# A nanobody against the helix and strands of IscA

The surface covered by this nanobody ran from a helix across neighbouring β-strands to an adjoining loop. It belonged to IscA, an Fe-S cluster assembly iron-binding protein from Amycolatopsis azurea.

Target sequence: MFTITESAAEAINHLTTAQDVRARGGLRMTLNDLPEDGSALSVEVTAHPAPGDDVIDAAGTQVFLARETRVRLTDKFLDVRKDIDGHFTFLVATSR

Starting nanobody: DVQLVESGGGLVQAGGSLGLSCAASGTLSKLYYMGWYRQAPGKQREMVATSLLGRFTTYADSAKGRFTISRDNAKNTVYLQMNSLKPEDTAVYYCNYRSVLNAPPGRDYWGQGTQVTVSS

The two are predicted to dock like this:
């Protein structure tokens, strides 16, 4: 099961509001394979899902999963963190 | 391609004020982050203020309460109003623009910098 933290959902809603796409918009996510066992998470605020996206409507927000991403998110959650420069970084982590 | 042009730097006495501006031009995509960094002689470049989508602002501790970042979306311009300036604010100030939300290093655009000098 894939979950979205309250912090991540709030951040997504603020971003979609700032882009005037709050009504049907969301955070579109793509997991890209890397060497080793890592993955690079690509995210973008979009006005609607792309064809073939899985739509997660949870925690009062929307996340759009690029094709085949959902199976890789089993027992994971979407979170957001701020770095020292104030940049938000969305990340996927293992549930505990 | 994107070009950033800073202006507004100069010499000012301690306690004074100075306004910086940075105009972005070229092939602009989403303006996720726009911000100001500075580099004093012999130091690493450090964040001063960043603005995410004109809505969420972050200030370095040294800038809080004295500096204000703002933007004019119609002109693709970001500003830094600096008040109560101190000699330790002396640095080259750089404008920064970031076109992606979760970006590895290397997706930033930088201006050439403007010198701010604060005298005692």
């Amino acid at each position: 099961m894939f979950t979205i933290t309250e912090s991540a959902a709030e951040a997504i809603n603020h971003l979609t509001t700032a882009q005037d796409v709050r009504a049907r918009g969301g955070l579109r996510m793509t997991l890209n394979d890397l060497p080793e066992d890592g993955s690079a998470l690509s995210v973008e605020v979009t006005a609607h899902p792309a064809p073939g996206d899985d739509v997660i409507d949870a925690a009062g927000t929307q996340v759009f999963l690029a094709r085949e991403t959902r199976v890789r998110l089993t027992d994971k959650f979407l979170d957001v963190r701020k770095d020292i420069d104030g940049h938000f970084t969305f990340l996927v982590a293992t549930s505990r | 391609d994107v070009q950033l042009v800073e202006s507004g730097g100069g010499l000012v006495q301690a306690g004074g004020s100075l306004g910086l501006s940075c105009a972005a031009s070229g092939t602009l995509s989403k303006l996720y982050y726009m911000g100001w960094y500075r580099q004093a002689p012999g130091k690493q470049r450090e964040m001063v203020a960043t603005s995410l989508l004109g809505r969420f602002t972050t200030y370095a501790d040294s800038a809080k309460g004295r500096f204000t970042i703002s933007r004019d979306n119609a002109k693709n311009t970001v500003y830094l109003q600096m008040n109560s300036l101190k000699p330790e604010d002396t640095a080259v100030y750089y404008c920064n623009y970031r076109s992606v939300l979760n970006a590895p290093p290397g997706r930033d655009y930088w201006g050439q910098g403007t010198q701010v000098t604060v005298s005692s």

Residues are numbered sequentially along each chain, without an antibody numbering scheme. Every structure and outcome here reflects a prediction model's reading of the interface, and none was measured in a laboratory.

At the start, the binder's CDR2 lay against the target's helix at His14, Leu15, Ala18 and Gln19. CDR1 reached target Val45 and His87, CDR3 met Val43 and Phe90, and framework residues touched Asp85. Each round mutated the best design so far, the incumbent, and was judged against it.

## CDR1 and CDR3 on the strands

Round 1 combined Y33V and L101K, and predicted affinity fell steeply. Binder Tyr33 had rested on target His87 and hydrogen-bonded to the Phe88 backbone, while Leu101 had sat among target Leu15, Val43 and Phe90. The variant could not be placed reliably. Putting a charge in that hydrophobic patch was plausibly costly, but the two mutations could not be separated.

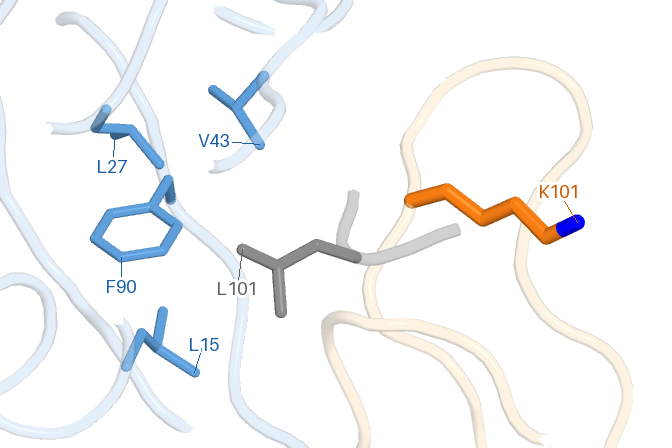
L101K near target Leu15, Leu27, Val43 and Phe90, with the old side chain gray, the new one orange and target residues blue. Here and below, any dashes link polar atoms that lie close in one sampled model; only those that persist from model to model count as bonds in the text.

Round 2 paired Y32K with Y33D and gave a much poorer predicted binder. Binder Tyr32 had contacted target Val45 and hydrogen-bonded to its backbone. Exchanging both tyrosines for charged residues removed broad packing surfaces, which may be why no dependable complex emerged.

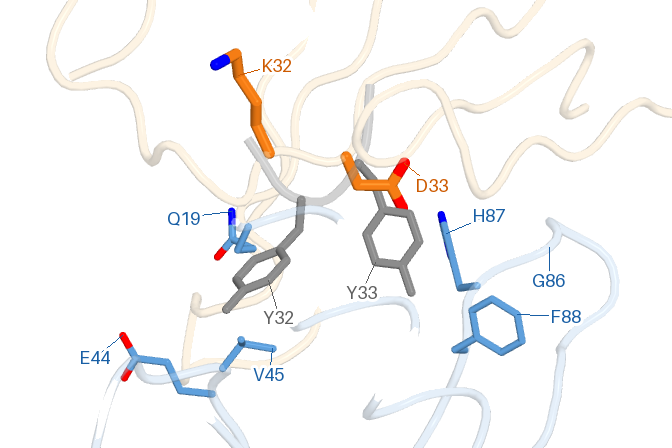
Y32K and Y33D, laid onto the earlier pose, near target Glu44, Val45, His87 and Phe88.

In round 3, Y33R alone made the nanobody far less likely to bind, by the model. Its placement was again uncertain, suggesting that this design relied on the fit of Tyr33 against target His87 and Phe88.

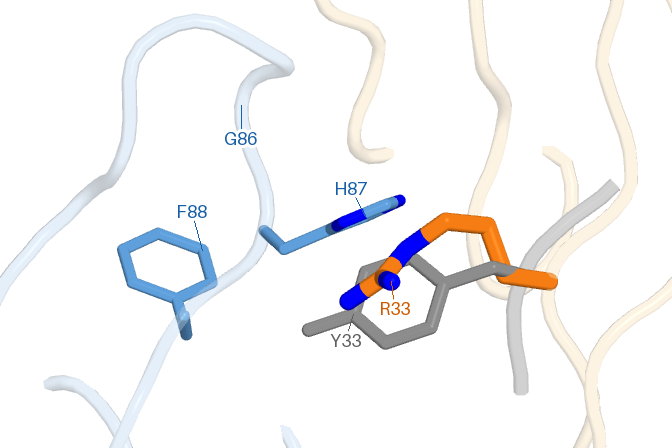
Y33R, laid onto the earlier pose, beside target Gly86, His87 and Phe88.

## CDR2 between the loop and the helix

With T58R in round 4, predicted affinity rose. Binder Thr58 had touched target Asp85 and Gly86; arginine touched only Gly86, and the whole nanobody shifted. In CDR1, Lys30 and Tyr32 lost their hydrogen bonds to the target's Val45 backbone, while Lys30 reached Glu44 and Leu31 reached Val43 and Glu44. Framework Met47 left Asp85. The benefit may have come from this repositioning more than from any one contact. The variant became the incumbent.

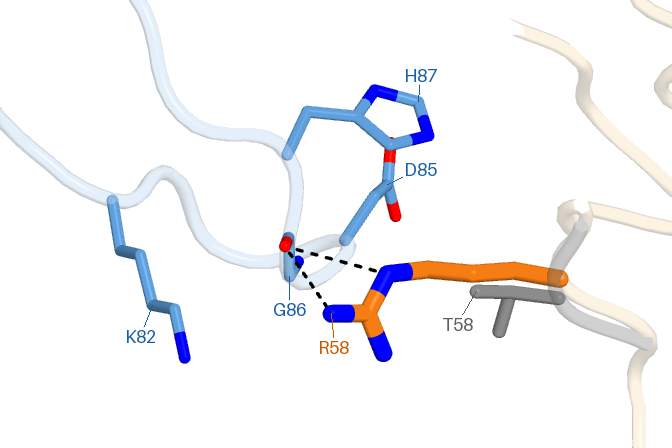
T58R near target Asp85, Gly86 and His87, with the old binder laid onto the new pose.

Round 5 introduced F56I, which yielded a better predicted binder and was kept. In the shifted pose, binder Phe56 had lain on target His14, Leu15 and Ala18, and isoleucine retained the latter two. Binder Leu52 gained contact with Leu15 and Arg98 hydrogen-bonded to His87, although a few contacts elsewhere lapsed. A smaller hydrophobic side chain perhaps let CDR2 settle more comfortably on the helix.

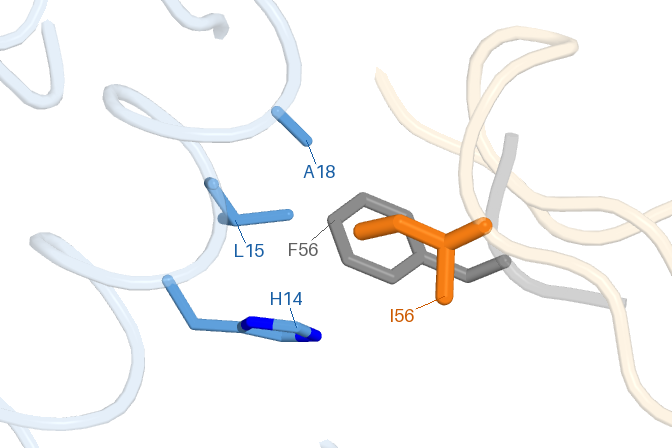
F56I against target His14, Leu15 and Ala18.

L52V and R55T, tested together in round 6, lowered predicted affinity sharply. Binder Leu52 had spanned target Leu15 and Phe88, which the shorter valine only grazed. Thr55 touched Ala18 but lacked the hydrogen bond that Arg55 had made to its backbone. Binder Val100 also lost its packing on Phe88 and Phe90. Either shortening could have loosened the interface.

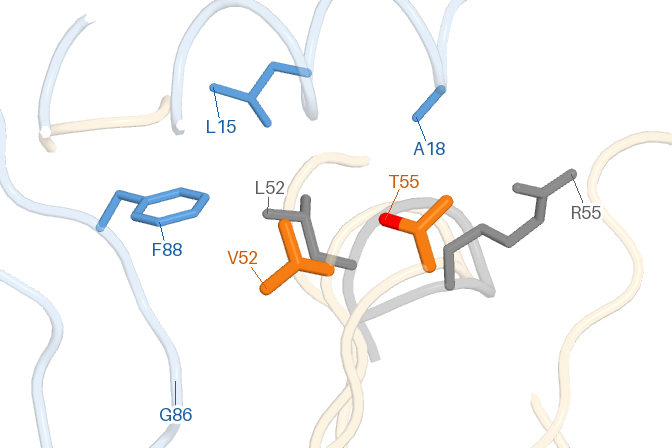
L52V and R55T near target Leu15, Ala18, Gly86 and Phe88, with the old binder laid onto the new pose.

## The strands around Val43 and His87

Round 7 tested L31Y, and the model judged binding much less likely. Like the leucine before it, the tyrosine covered target Val43 and Val45, and it added Glu44 and a hydrogen bond to the Val45 backbone. Across the interface, however, binder Arg58 left Gly86 and Arg98 left His87. The larger ring may have gained local contacts at the expense of the overall fit.

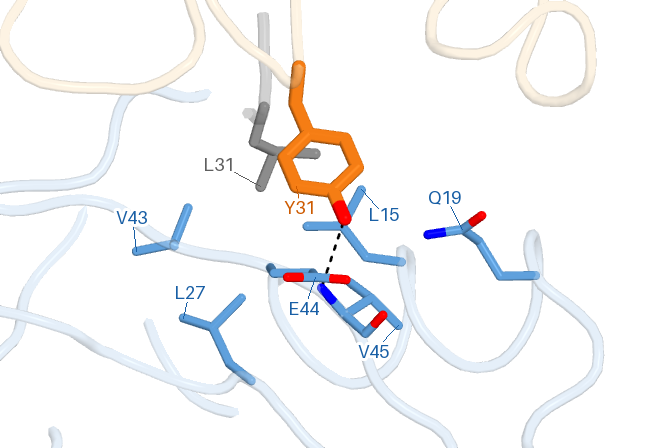
L31Y beside target Val43, Glu44 and Val45.

Round 8 brought R55Q with N102F, and predicted affinity held about level. Binder Gln55 touched target Ala18 and hydrogen-bonded to Gln19 in place of the Ala18 backbone. Phe102 kept the asparagine's contact with Thr89 and its main-chain hydrogen bond to Phe90. Such a bond does not use the side chain, which probably explained the tolerance. The incumbent stayed.

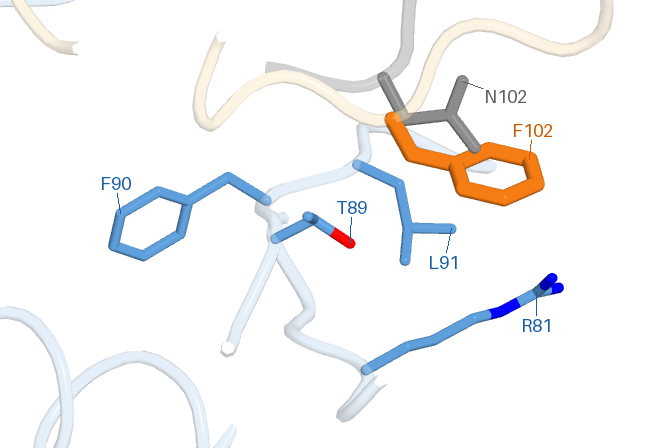
N102F near target Arg81, Thr89, Phe90 and Leu91.

Round 9 applied Y33R to the design now carrying Arg58 and Ile56, and it became more likely to bind, by the model. Arginine did what tyrosine had done, resting on target His87 and hydrogen-bonding to the Phe88 backbone. Binder Arg98 withdrew from His87, and Arg55 gained packing on Ala18. These contacts did not clearly explain the gain. The contrast with round 3 suggested that the intervening mutations, perhaps through the shifted pose, had changed what position 33 could accept. Arg33 was carried forward.

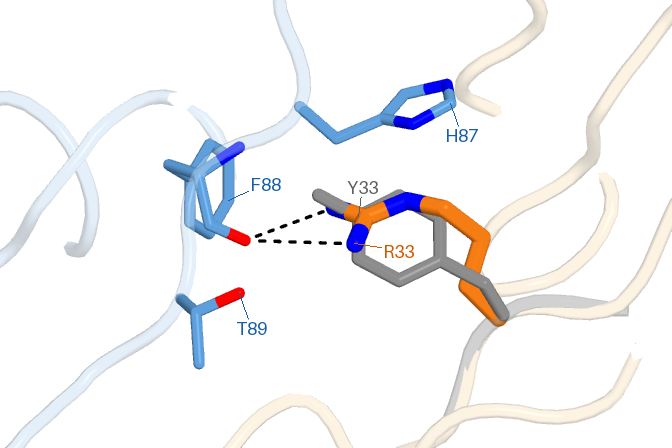
Y33R against target His87, Phe88 and Thr89.

## The Phe90 patch and the Asp85 loop

R58H and L101F in round 10 made an equally good predicted binder, near enough, and neither was retained. By then binder Arg58 hydrogen-bonded to the target's Asp85 backbone and lay on Gly86 and His87. Histidine bonded to the Gly86 backbone instead and kept His87. Phe101 extended the leucine's contacts with Leu41, Val43 and Phe90 to Met29 and Val92, while binder Tyr37 lost its hydrogen bond to Asp85.

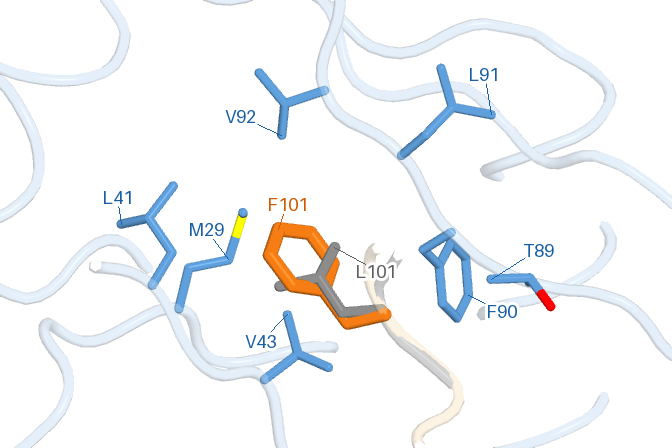
L101F among target Met29, Leu41, Val43, Phe90 and Val92.

Round 11 isolated L101F, and predicted affinity was essentially unchanged. The ring again reached target Met29 and Val92, and also Leu91, but binder Tyr37 lost its bond to Asp85 and Asn102 left Thr89. The patch accommodated an aromatic ring with no net benefit, so the incumbent kept its leucine.

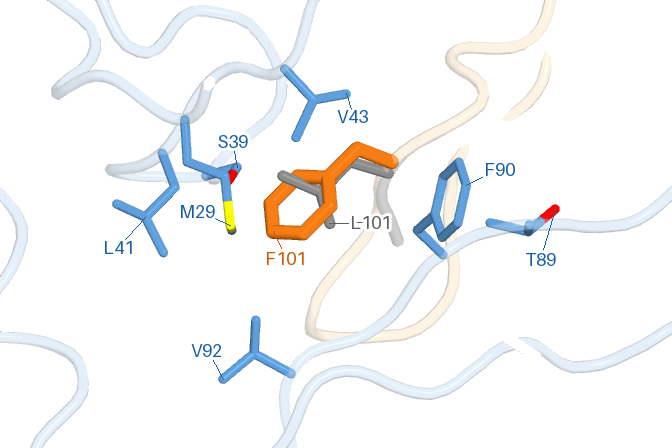
L101F near target Met29, Leu41, Val43, Thr89, Phe90 and Val92.

After R58Y in round 12, the nanobody was about as likely to bind, by the model. Tyrosine still covered target Gly86 and His87, though the hydrogen bonds from binder positions 58 and 37 to Asp85 disappeared. Together with the histidine variant, this implied that a large side chain mattered more here than a positive charge. Arg58 remained.

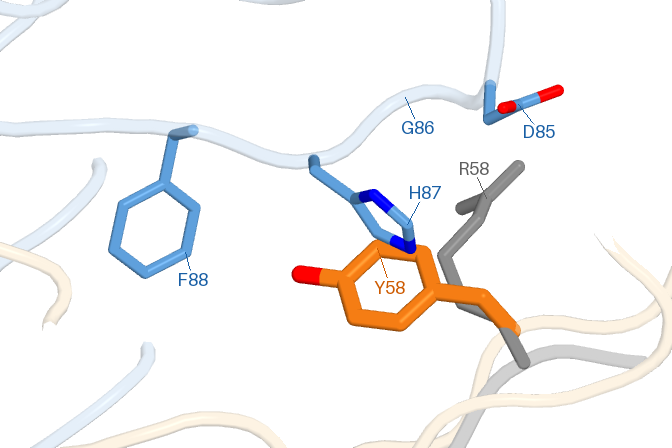
R58Y beside target Asp85, Gly86, His87 and Phe88.

## Around Glu44 and along CDR3

Round 13 joined K30L to L101W, producing a far poorer predicted binder with no trustworthy placement. Binder Lys30 had formed a salt bridge with target Glu44, which leucine could not supply. Tryptophan may also have been too bulky for the patch formed by target Leu41, Val43 and Phe90.

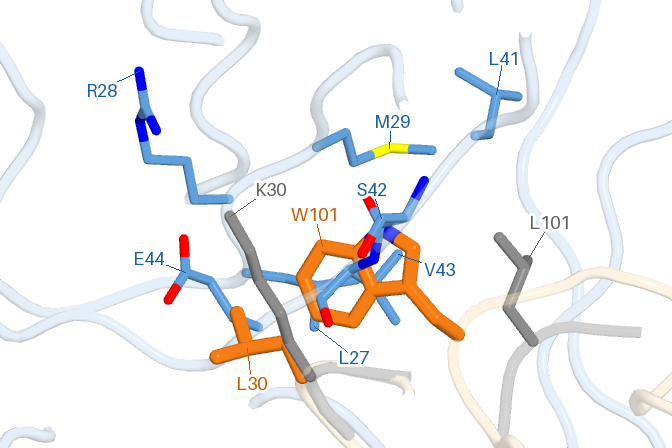
K30L and L101W, laid onto the earlier pose, near target Met29, Leu41, Val43 and Glu44.

K30N and T50N followed in round 14, and predicted affinity dropped heavily. Neutral Asn30 could not preserve the salt bridge to target Glu44, and Asn50 replaced a threonine that had both packed against and hydrogen-bonded to target His87. The model found no settled complex, and either mutation might have been responsible.

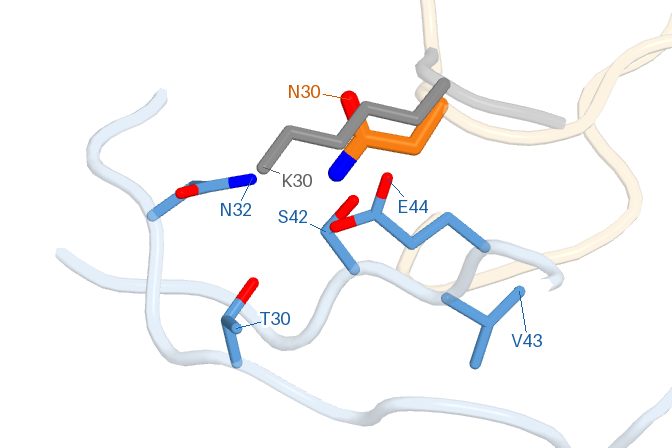
K30N, laid onto the earlier pose, near target Ser42, Val43 and Glu44.

Round 15 tried R107H, which left predicted affinity much as it was. Neither side chain at this CDR3 position made lasting contact with the target, and the incumbent stood.

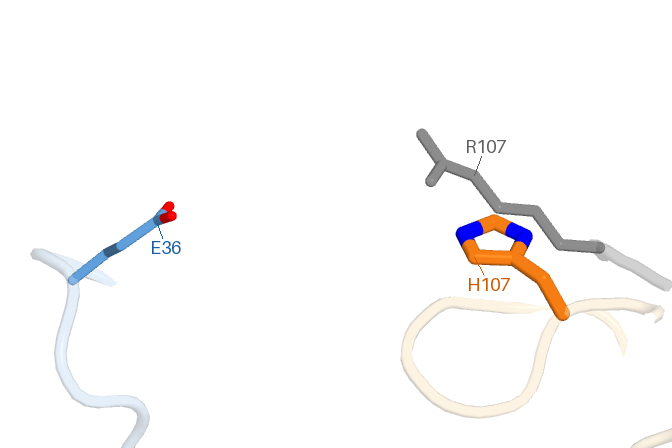
R107H with target Glu36.

In round 16, V100A and L101F together raised predicted affinity. Binder Ala100 gave up the valine's packing on target Phe88 and Phe90 but kept the main-chain hydrogen bond to Phe90. Phe101 contacted Met29, Leu41, Ser42, Val43, Phe90 and Val92. Binder Leu31 gained Leu15 and Phe90, and Leu53 gained Val45. Since L101F alone had been neutral on the same incumbent, V100A made the difference in this pairing, possibly by freeing room for its neighbours to pack. Alanine was never tested without the phenylalanine, and both were kept.

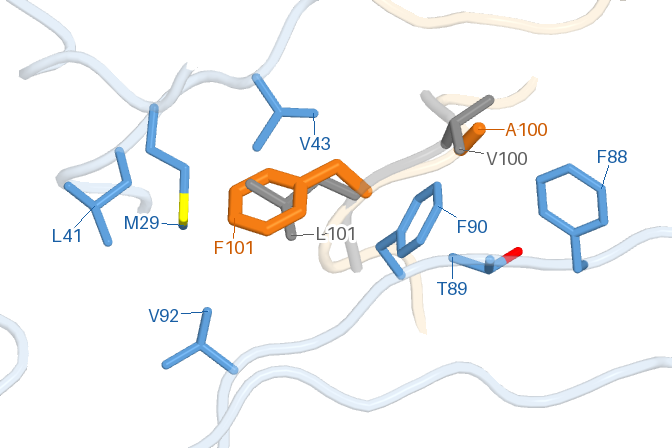
V100A and L101F near target Met29, Leu41, Val43, Phe88, Phe90 and Val92.

Round 17 combined K30E and P104E, leaving the nanobody much less likely to bind, by the model, and without a reliable position. Binder Glu30 would have set a like charge beside target Glu44. Pro104 had only brushed target Arg81, but replacing it could have relaxed the shape of CDR3.

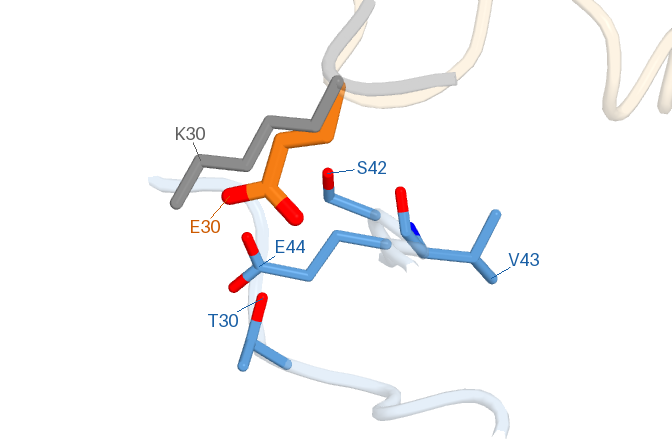
K30E, laid onto the earlier pose, near target Ser42, Val43 and Glu44.

## The complete interface

The best design came from round 16 and carried Y33R, F56I, T58R, V100A and L101F. It was a far better predicted binder than the starting nanobody, and its interface was modelled with confidence.

Final nanobody: DVQLVESGGGLVQAGGSLGLSCAASGTLSKLYRMGWYRQAPGKQREMVATSLLGRITRYADSAKGRFTISRDNAKNTVYLQMNSLKPEDTAVYYCNYRSAFNAPPGRDYWGQGTQVTVSS

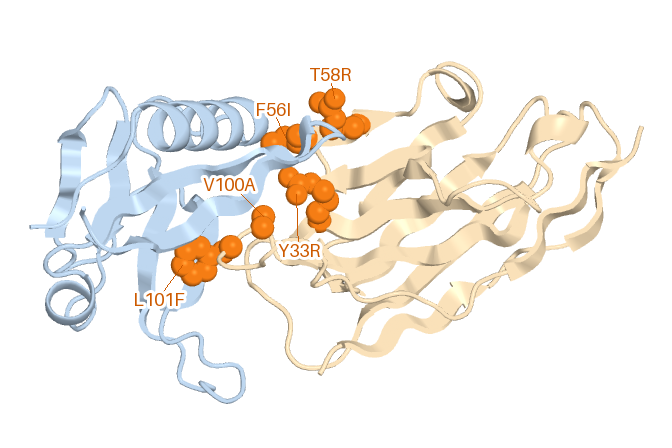
The whole final complex, with the target pale blue, the binder pale orange and side chains that differ from the start as orange spheres.

The predictions favored hydrophobic side chains of well-matched size. On the target's helix, that meant binder Leu52 bridging Leu15 and Phe88, with Ile56 beside it. On the strands, it meant Leu31 and a Phe101 paired with a small Ala100, covering target Val43 and Phe90 while the CDR3 backbone hydrogen-bonded to Phe90.

Around target His87, the model favored Thr50, a large residue at binder position 58 and, once Arg58 and Ile56 were present, Arg33. Lys30 opposite target Glu44 appeared worth keeping, although it was only ever replaced alongside another mutation. Binder positions 102 and 107 appeared tolerant.

The predictions argued against tyrosine at binder position 31 and, on the evidence of paired mutations, against shortening Leu52, removing the positive charge at 30, or putting lysine or tryptophan at 101.